# Side-chain replacements in a minibinder for SpoIIAA-like

The target is the SpoIIAA-like protein from Ohtaekwangia.

Target sequence: MEIYYDQDYVVVYYSAEANAVVMRWKAASTSEEYRAALNVLLAAIEHFKTGKVIADTTHLGTIHPDDQAWSVTEWTLKAISAGYSHLAIVLPTEVFTKMSVEETMGQVTEILRFSYFEGMDAAIVWIKQQ

Starting binder sequence: YSERFVRRFARNALEFIRRKAEEAESPEQRERLLDLYQRLRRAEERVTDVFESGGSPDEEERASREFLRELREIMKEVSQ

Predicted structure:
């Protein structure tokens, strides 16, 4: 495990076992923090030269609609260009945040291969097989 | 998928490719990126023609999905 970015609301690290960048949300974030974390994720994809990502959104706060649109129509394009290909998502426990995550991912089904999981162990198994 | 959503994707992708072409280190890379730009412009025209012609909901959905698949392939090629 190689820590790439560590804040009180998010950690980003590389897993050599999975050959994947792991982003784990620890708490709700502001719009500025949310976008900064995604830009760090993009830099990590470039740095570690892997298109496989595990996003643990268990503790992700509600996503502002403007940030959701930005992530789908702008951030995702840059990430695909950098090699982003597969996403394992550990779903949030909070119902409205879970719905927001599912809505966001529904907009990229033609662009990205992804699956939902209830825990990190299942997400790791799936991403290693990709 | 809505026409507004498709146009936003297209605009953002075209802007990204244009900026990459402006940053290109060689004439060969610049030409390749401009070819990708034109390819995306043509894909956008095809899907917007379906919206403007008043295609059925099924026709609009299929055209949108096809556009997004083409956009994905173009974006993968931008960094090659």

Every structure here is a computed model of binder and target, so every outcome is a prediction rather than a measurement.

## The face along the target's Thr73 and Leu77, and the helix behind it

What happens when the binder has valine in place of Ala13, histidine in place of Phe16 and leucine in place of Ser79?

Result: Predicted binding is greatly reduced, and the starting design remains the reference, meaning the best design so far. There, Ala13 rests against the target's Leu77, Phe16 covers its Lys78 and Ser81, and Ser79 hydrogen-bonds to that same serine. The variant cannot be placed reliably on the target, and no single replacement can be blamed.

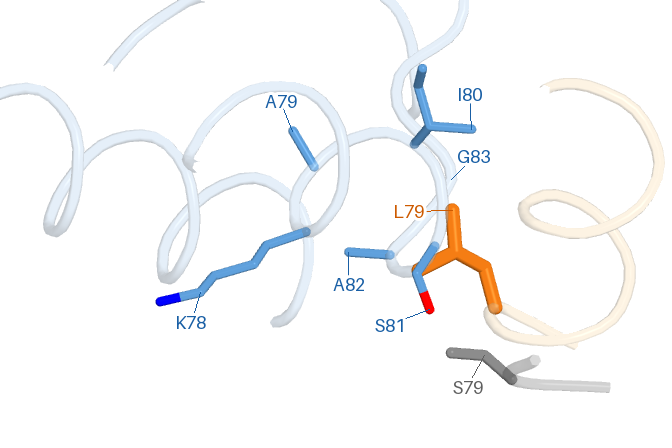
Leucine (orange) in place of binder Ser79 (gray), with the variant laid onto the reference's pose near target Lys78, Ile80 and Ser81 (blue). Each close-up shows one of several predicted models, with close polar atoms joined by dashes; a bond that most other predictions lack is treated as absent in the text.

What does lysine in place of Arg41, on the binder's second helix, do?

Result: Predicted binding is essentially unchanged, and the reference keeps arginine. Neither side chain makes lasting contact with the target, and both are positively charged.

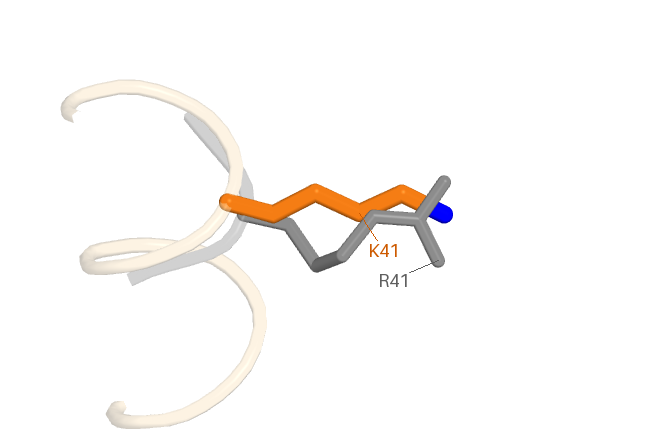
Lysine in place of binder Arg41, with no target residue near enough to draw.

How does the binder fare with glutamine in place of Arg8, histidine in place of Asn12 and threonine in place of Arg65?

Result: It comes out behind in the prediction. On the first helix, Arg8 and Asn12 hydrogen-bond to the target's Thr73, whereas Gln8 loses steady contact and His12 only grazes the surface. On the third, Thr65 still meets the target's Glu110 but cannot form arginine's salt bridge. These polar losses may together explain the decline.

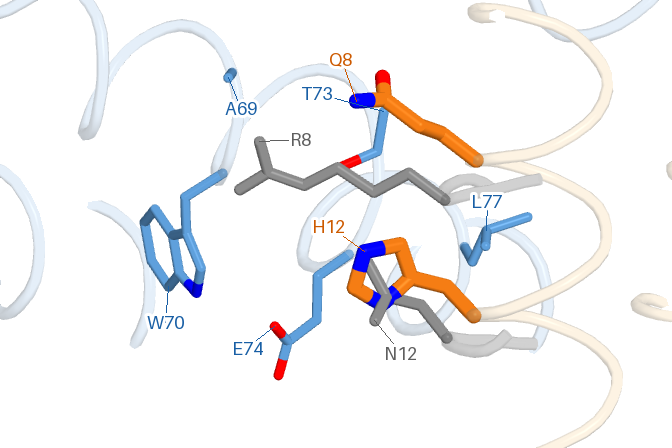
Histidine in place of binder Asn12 and glutamine in place of Arg8, near target Ala69, Thr73 and Glu74.

What about threonine in place of Phe5, alanine in place of Arg32 and lysine in place of Arg65?

Result: The modelled interaction gets stronger, and this variant becomes the reference. Phe5 lies across the target's Val72, Thr73 and Gln107, while the smaller Thr5 only skims that patch. Lys65 touches the target's Glu110 without the salt bridge, and binder position 32 stays off the interface. The binder's Tyr1 newly reaches that glutamate and bonds to its backbone. Less bulk may let this end settle differently, but no replacement is tested alone.

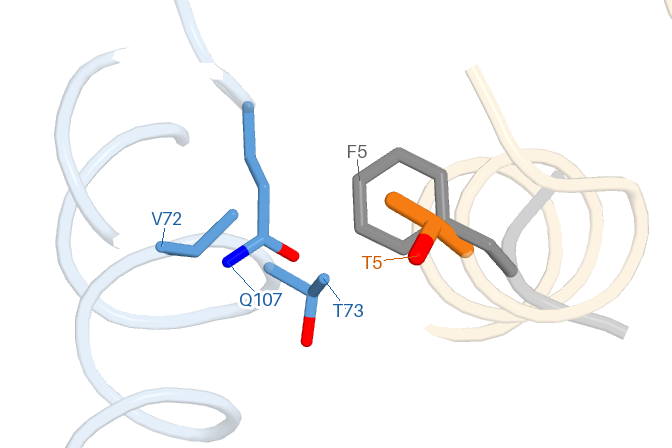
Threonine in place of binder Phe5, beside target Val72, Thr73 and Gln107.

## Polar contacts with the target's Thr73 and Glu110

What follows from serine in place of Asn12, glutamine in place of Arg69 and glutamine in place of Ser79?

Result: The combination is expected to reduce affinity and is not kept. Ser12 touches the target's Glu74 but lacks asparagine's hydrogen bonds to neighboring Thr73, perhaps for want of reach. Gln69 trades a salt bridge with the target's Glu110 for a hydrogen bond, and Gln79 loses the bond to the backbone of the target's Ser81.

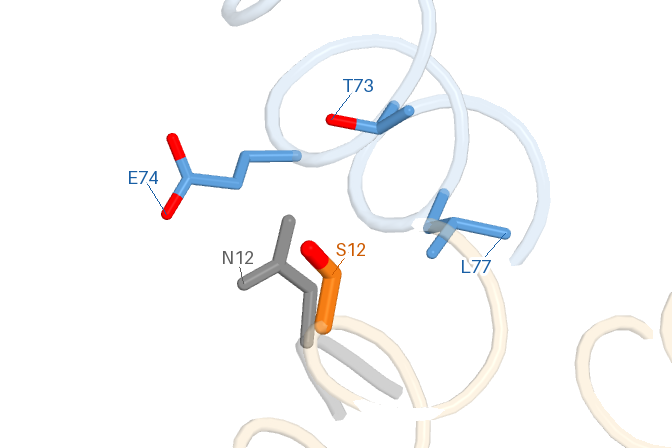
Serine in place of binder Asn12, near target Thr73, Glu74 and Leu77.

What is the effect of tyrosine in place of Asn12, histidine in place of Arg69 and methionine in place of Lys76?

Result: This variant is less likely to bind, by the model, so the reference stands. Tyr12 leans on the target's Thr73 and Glu74 without asparagine's hydrogen bonds. His69 hydrogen-bonds to the target's Glu110 but forms no salt bridge, while binder position 76 stays at the fringe. Again, touching these polar residues seems a poor substitute for the original bonds.

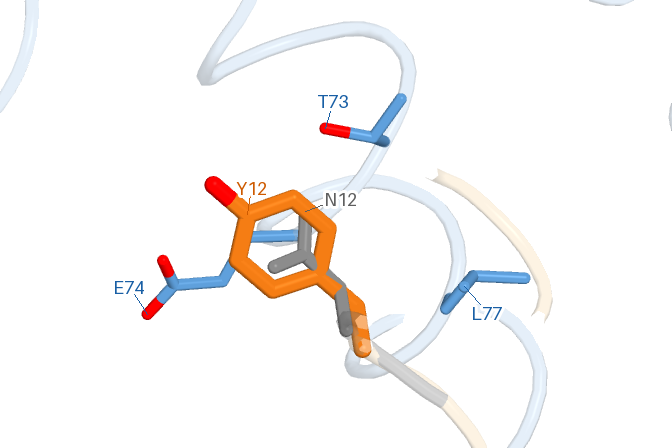
Tyrosine in place of binder Asn12, near target Thr73, Glu74 and Leu77.

## The target's Leu77 and Ile111 patch and its edges

What does isoleucine in place of Phe9, on the binder's first helix, do?

Result: The modelled interaction gets much weaker, and phenylalanine stays. Its ring spans the target's Val72, Thr73, Leu77 and Ile111, a largely nonpolar surface. With isoleucine, no dependable bound arrangement emerges, suggesting that a shorter, branched side chain cannot cover this patch despite being hydrophobic.

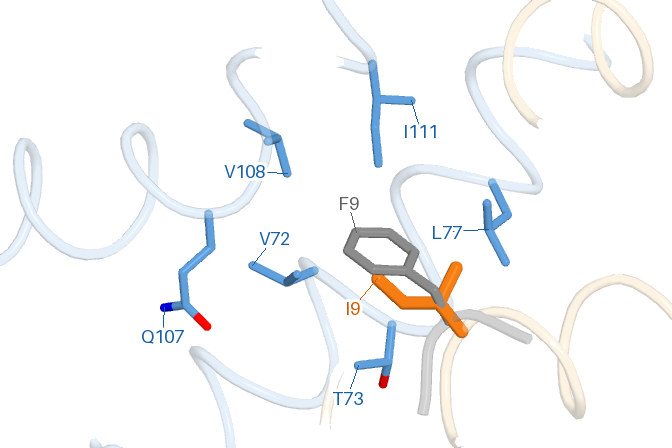
Isoleucine in place of binder Phe9, among target Val72, Thr73, Leu77 and Ile111.

How does the binder respond to valine in place of Tyr1, in its opening loop?

Result: Predicted binding is improved, and Val1 enters the reference. Tyrosine touches the target's Gln107 and Glu110 and bonds to the latter's backbone, whereas valine keeps only the glutamine contact. The gain belongs to this replacement, though the contacts do not explain it.

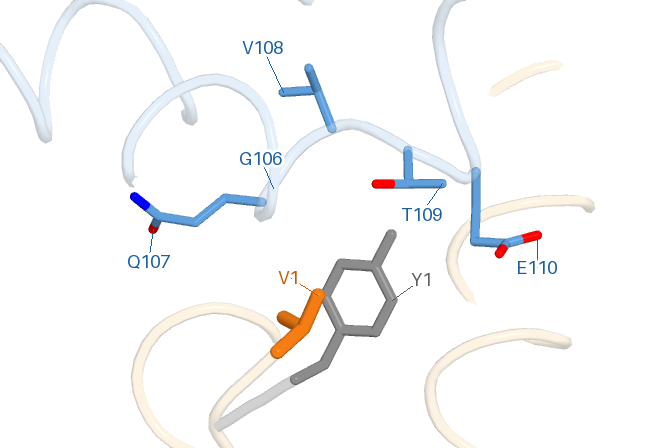
Valine in place of binder Tyr1, alongside target residues Gly106 to Glu110.

What happens with glutamine in place of Arg8, leucine in place of Phe9 and asparagine in place of Arg69?

Result: The variant comes out behind in the prediction and is set aside. Gln8 preserves contact with the target's Thr73. Leu9 meets the target's Thr73 and Leu77 but misses its Val72 and Ile111, and Asn69 gives up the salt bridge to its Glu110. Either loss could contribute.

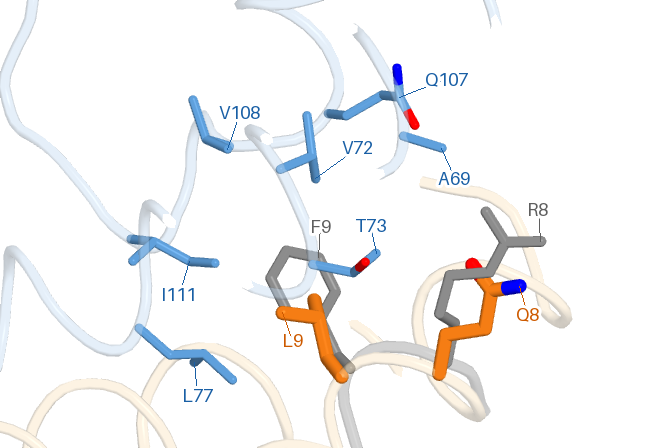
Leucine in place of binder Phe9 and glutamine in place of Arg8, near target Val72, Thr73, Leu77 and Ile111.

On the binder's third helix, what about tyrosine in place of Leu68, isoleucine in place of Leu71 and valine in place of Met75?

Result: Predicted binding is sharply reduced, and none is carried forward. In the reference, Leu68 sits against the target's Glu110 and Ile111, Leu71 against its Leu77, and Met75 across its Leu77 and Ile80. The variant has no trustworthy placement. Since the new side chains are still largely hydrophobic, a mismatch in shape is plausible.

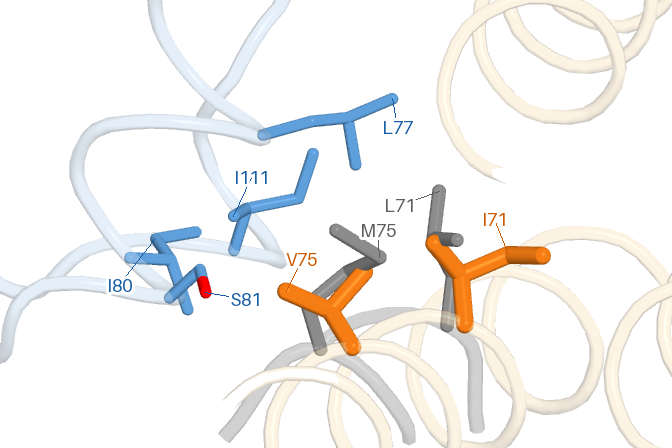
Valine in place of binder Met75 and isoleucine in place of Leu71, near target Leu77, Ile80, Ser81 and Ile111.

What comes of isoleucine in place of Lys76, on the same helix?

Result: This replacement is expected to enhance affinity, and it joins the reference. Both side chains merely brush the target's Ile80. A nonpolar neighbor may suit that residue better than a charged one, but the contacts show no difference.

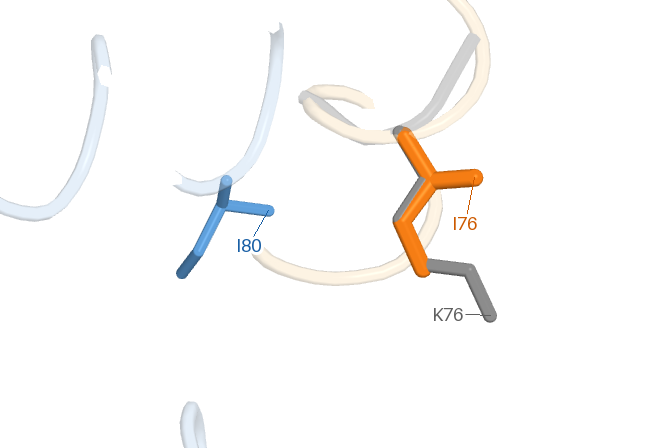
Isoleucine in place of binder Lys76, next to target Ile80.

What does leucine in place of Phe9 do by itself?

Result: The modelled interaction gets weaker, so Phe9 remains. Leucine again holds the target's Thr73 and Leu77 while losing its Val72 and Ile111, and the binder's Val1 slips off the target's Gln107. The binder's Ala13 gains contact with target Leu77, apparently too little to make up for the broad ring.

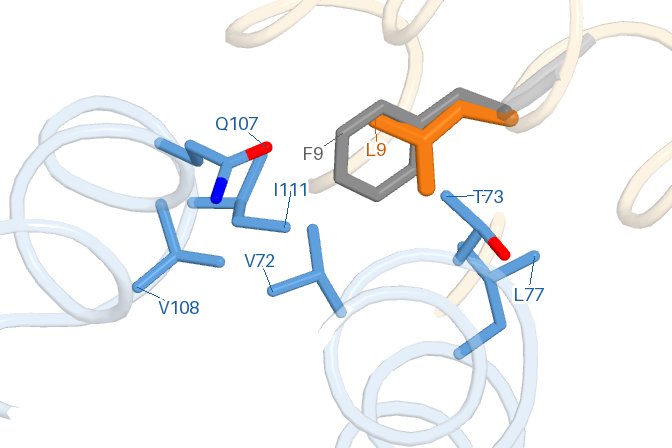
Leucine in place of binder Phe9, among target Val72, Thr73, Leu77 and Ile111.

How does the binder fare with leucine in place of Thr5 and phenylalanine in place of Leu71?

Result: It is far less likely to bind, by the model, and the reference holds. Thr5 lightly touches the target's Thr73 and Gln107, and Leu71 fits against its Leu77. Both replacements add bulk and might crowd the interface, but the variant yields no reliable complex in which to check.

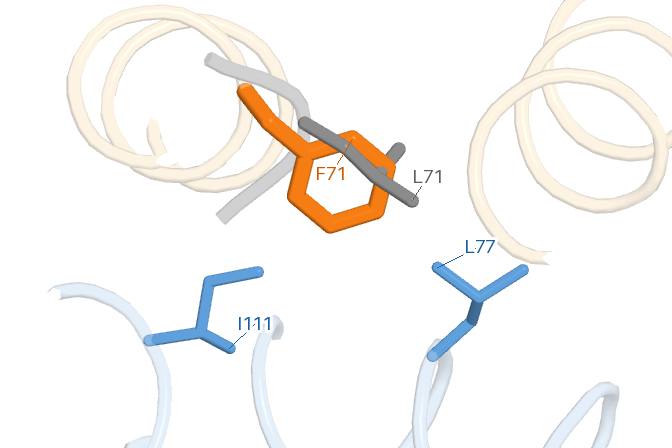
Phenylalanine in place of binder Leu71, near target Leu77 and Ile111.

What follows from isoleucine in place of Phe9 together with lysine in place of Arg72?

Result: The pair comes out far behind in the prediction and is dropped. Ile9 reaches only the target's Thr73 and Leu77. Lys72 stays against the target's Ile111 but loses arginine's hydrogen bond to its backbone, and the binder's Met75 leaves the target's Ile80. Isoleucine's earlier result alone makes it the likelier cause.

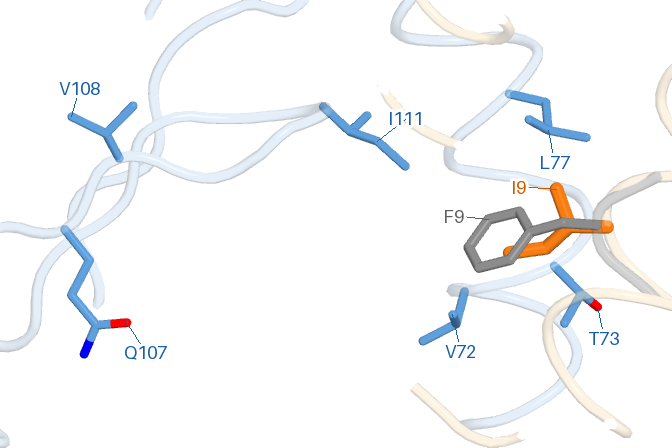
Isoleucine in place of binder Phe9, facing target Val72, Thr73, Leu77 and Ile111.

What follows from glycine in place of Ala13 together with lysine in place of Arg72?

Result: This variant comes out ahead in the prediction and becomes the reference. Gly13, like alanine, only grazes the target's Leu77, while Lys72 again keeps contact with the target's Ile111 without the backbone bond. That bond therefore appears dispensable. The contacts do not account for the gain, and neither replacement can claim it alone.

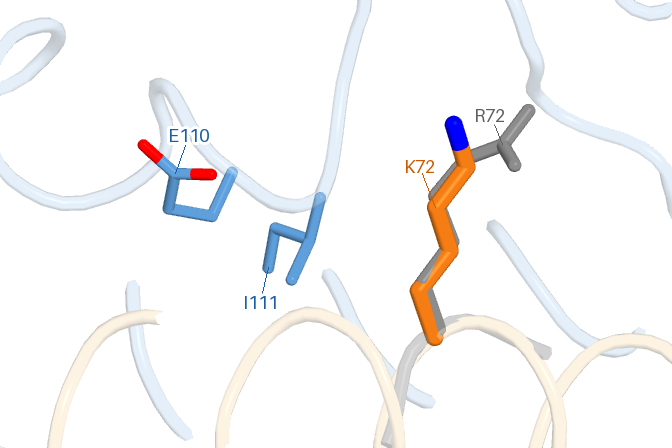
Lysine in place of binder Arg72, beside target Glu110 and Ile111.

## Around the target's Lys78, Ile80 and Ser81

What is the effect of glutamate in place of Arg19, lysine in place of Arg41 and glycine in place of Ser79?

Result: The binder is more likely to bind, by the model, and all three pass into the reference. Its positions 19 and 41 have no lasting target contact before or after, and Gly79 gives up serine's hydrogen bond to the backbone of the target's Ser81. Lys41 alone makes little difference in the starting design, which hints at the other two, but the contacts offer no explanation.

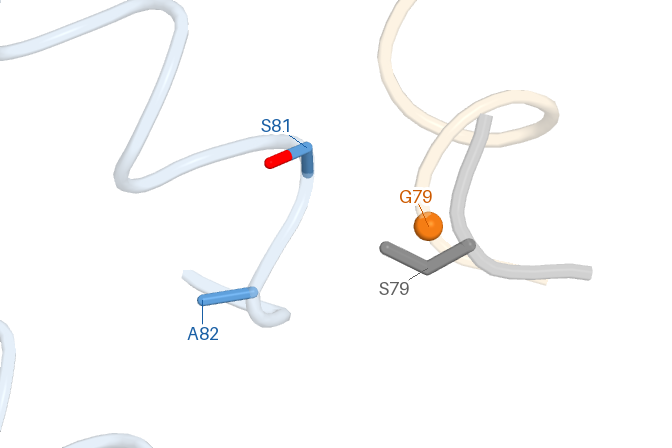
Glycine in place of binder Ser79, near target Ser81 and Ala82.

What happens with glutamate in place of Met75?

Result: This is expected to reduce affinity greatly, and methionine is retained. Met75 lies over the target's Leu77 and Ile80, and with glutamate the model finds no convincing way to seat the binder. Burying a negative charge against these nonpolar side chains is probably costly, as they cannot replace the water it sheds.

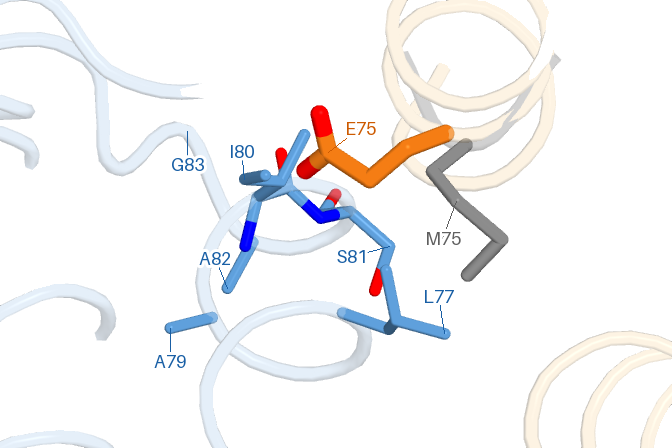
Glutamate in place of binder Met75, with the variant laid onto the reference's pose near target Leu77, Ile80 and Ser81.

What does lysine in place of Phe16 do?

Result: Predicted binding is reduced, and the reference keeps Phe16. The ring rests on the target's Lys78 and Ser81, which the new lysine hardly touches, and the binder's Thr5 also loses a hydrogen bond to the target's Gln107. A flat ring can lie along a lysine's carbon chain, whereas another positive charge may be repelled.

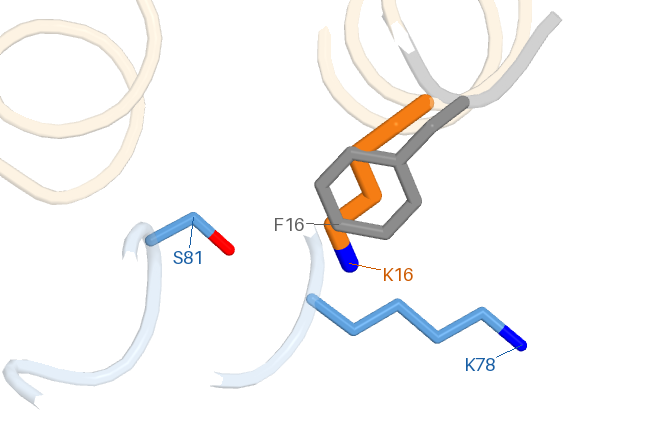
Lysine in place of binder Phe16, beside target Lys78 and Ser81.

## The interface as a whole

The best design carries Val1, Thr5, Gly13, Glu19, Ala32, Lys41, Lys65, Lys72, Ile76 and Gly79. It comes out far ahead of the start in the prediction, and its interface is modelled with confidence.

Final binder sequence: VSERTVRRFARNGLEFIREKAEEAESPEQREALLDLYQRLKRAEERVTDVFESGGSPDEEERASKEFLRELKEIMIEVGQ

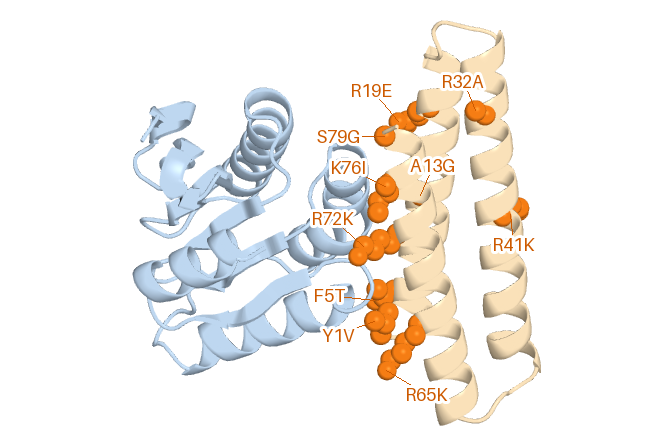
The whole final complex, with the target pale blue, the binder pale orange and side chains that differ from the start as orange spheres.

What does this target want from a binder?

The predictions favor a closely fitted hydrophobic center. The binder's Phe9 bridges the target's Val72, Thr73, Leu77 and Ile111, and neither leucine nor isoleucine matches it. Beside it, the models favor binder Met75 over target Leu77 and Ile80, and aromatic Phe16 against target Lys78 and Ser81. The binder's Leu68 and Leu71 also seem worth keeping, although they are changed only in combinations.

Around this center, the predictions favor binder Asn12 hydrogen-bonding to target Thr73 and binder Arg69 pairing with target Glu110, again on evidence from combined replacements. At the binder's edges they favor valine at position 1 and isoleucine at 76, and accept small residues at 5, 13 and 79 and lysine at 65 and 72, even where a polar bond is lost. What they most clearly disfavor in the binder is an aliphatic stand-in for Phe9, a negative charge at position 75 and a lysine at position 16.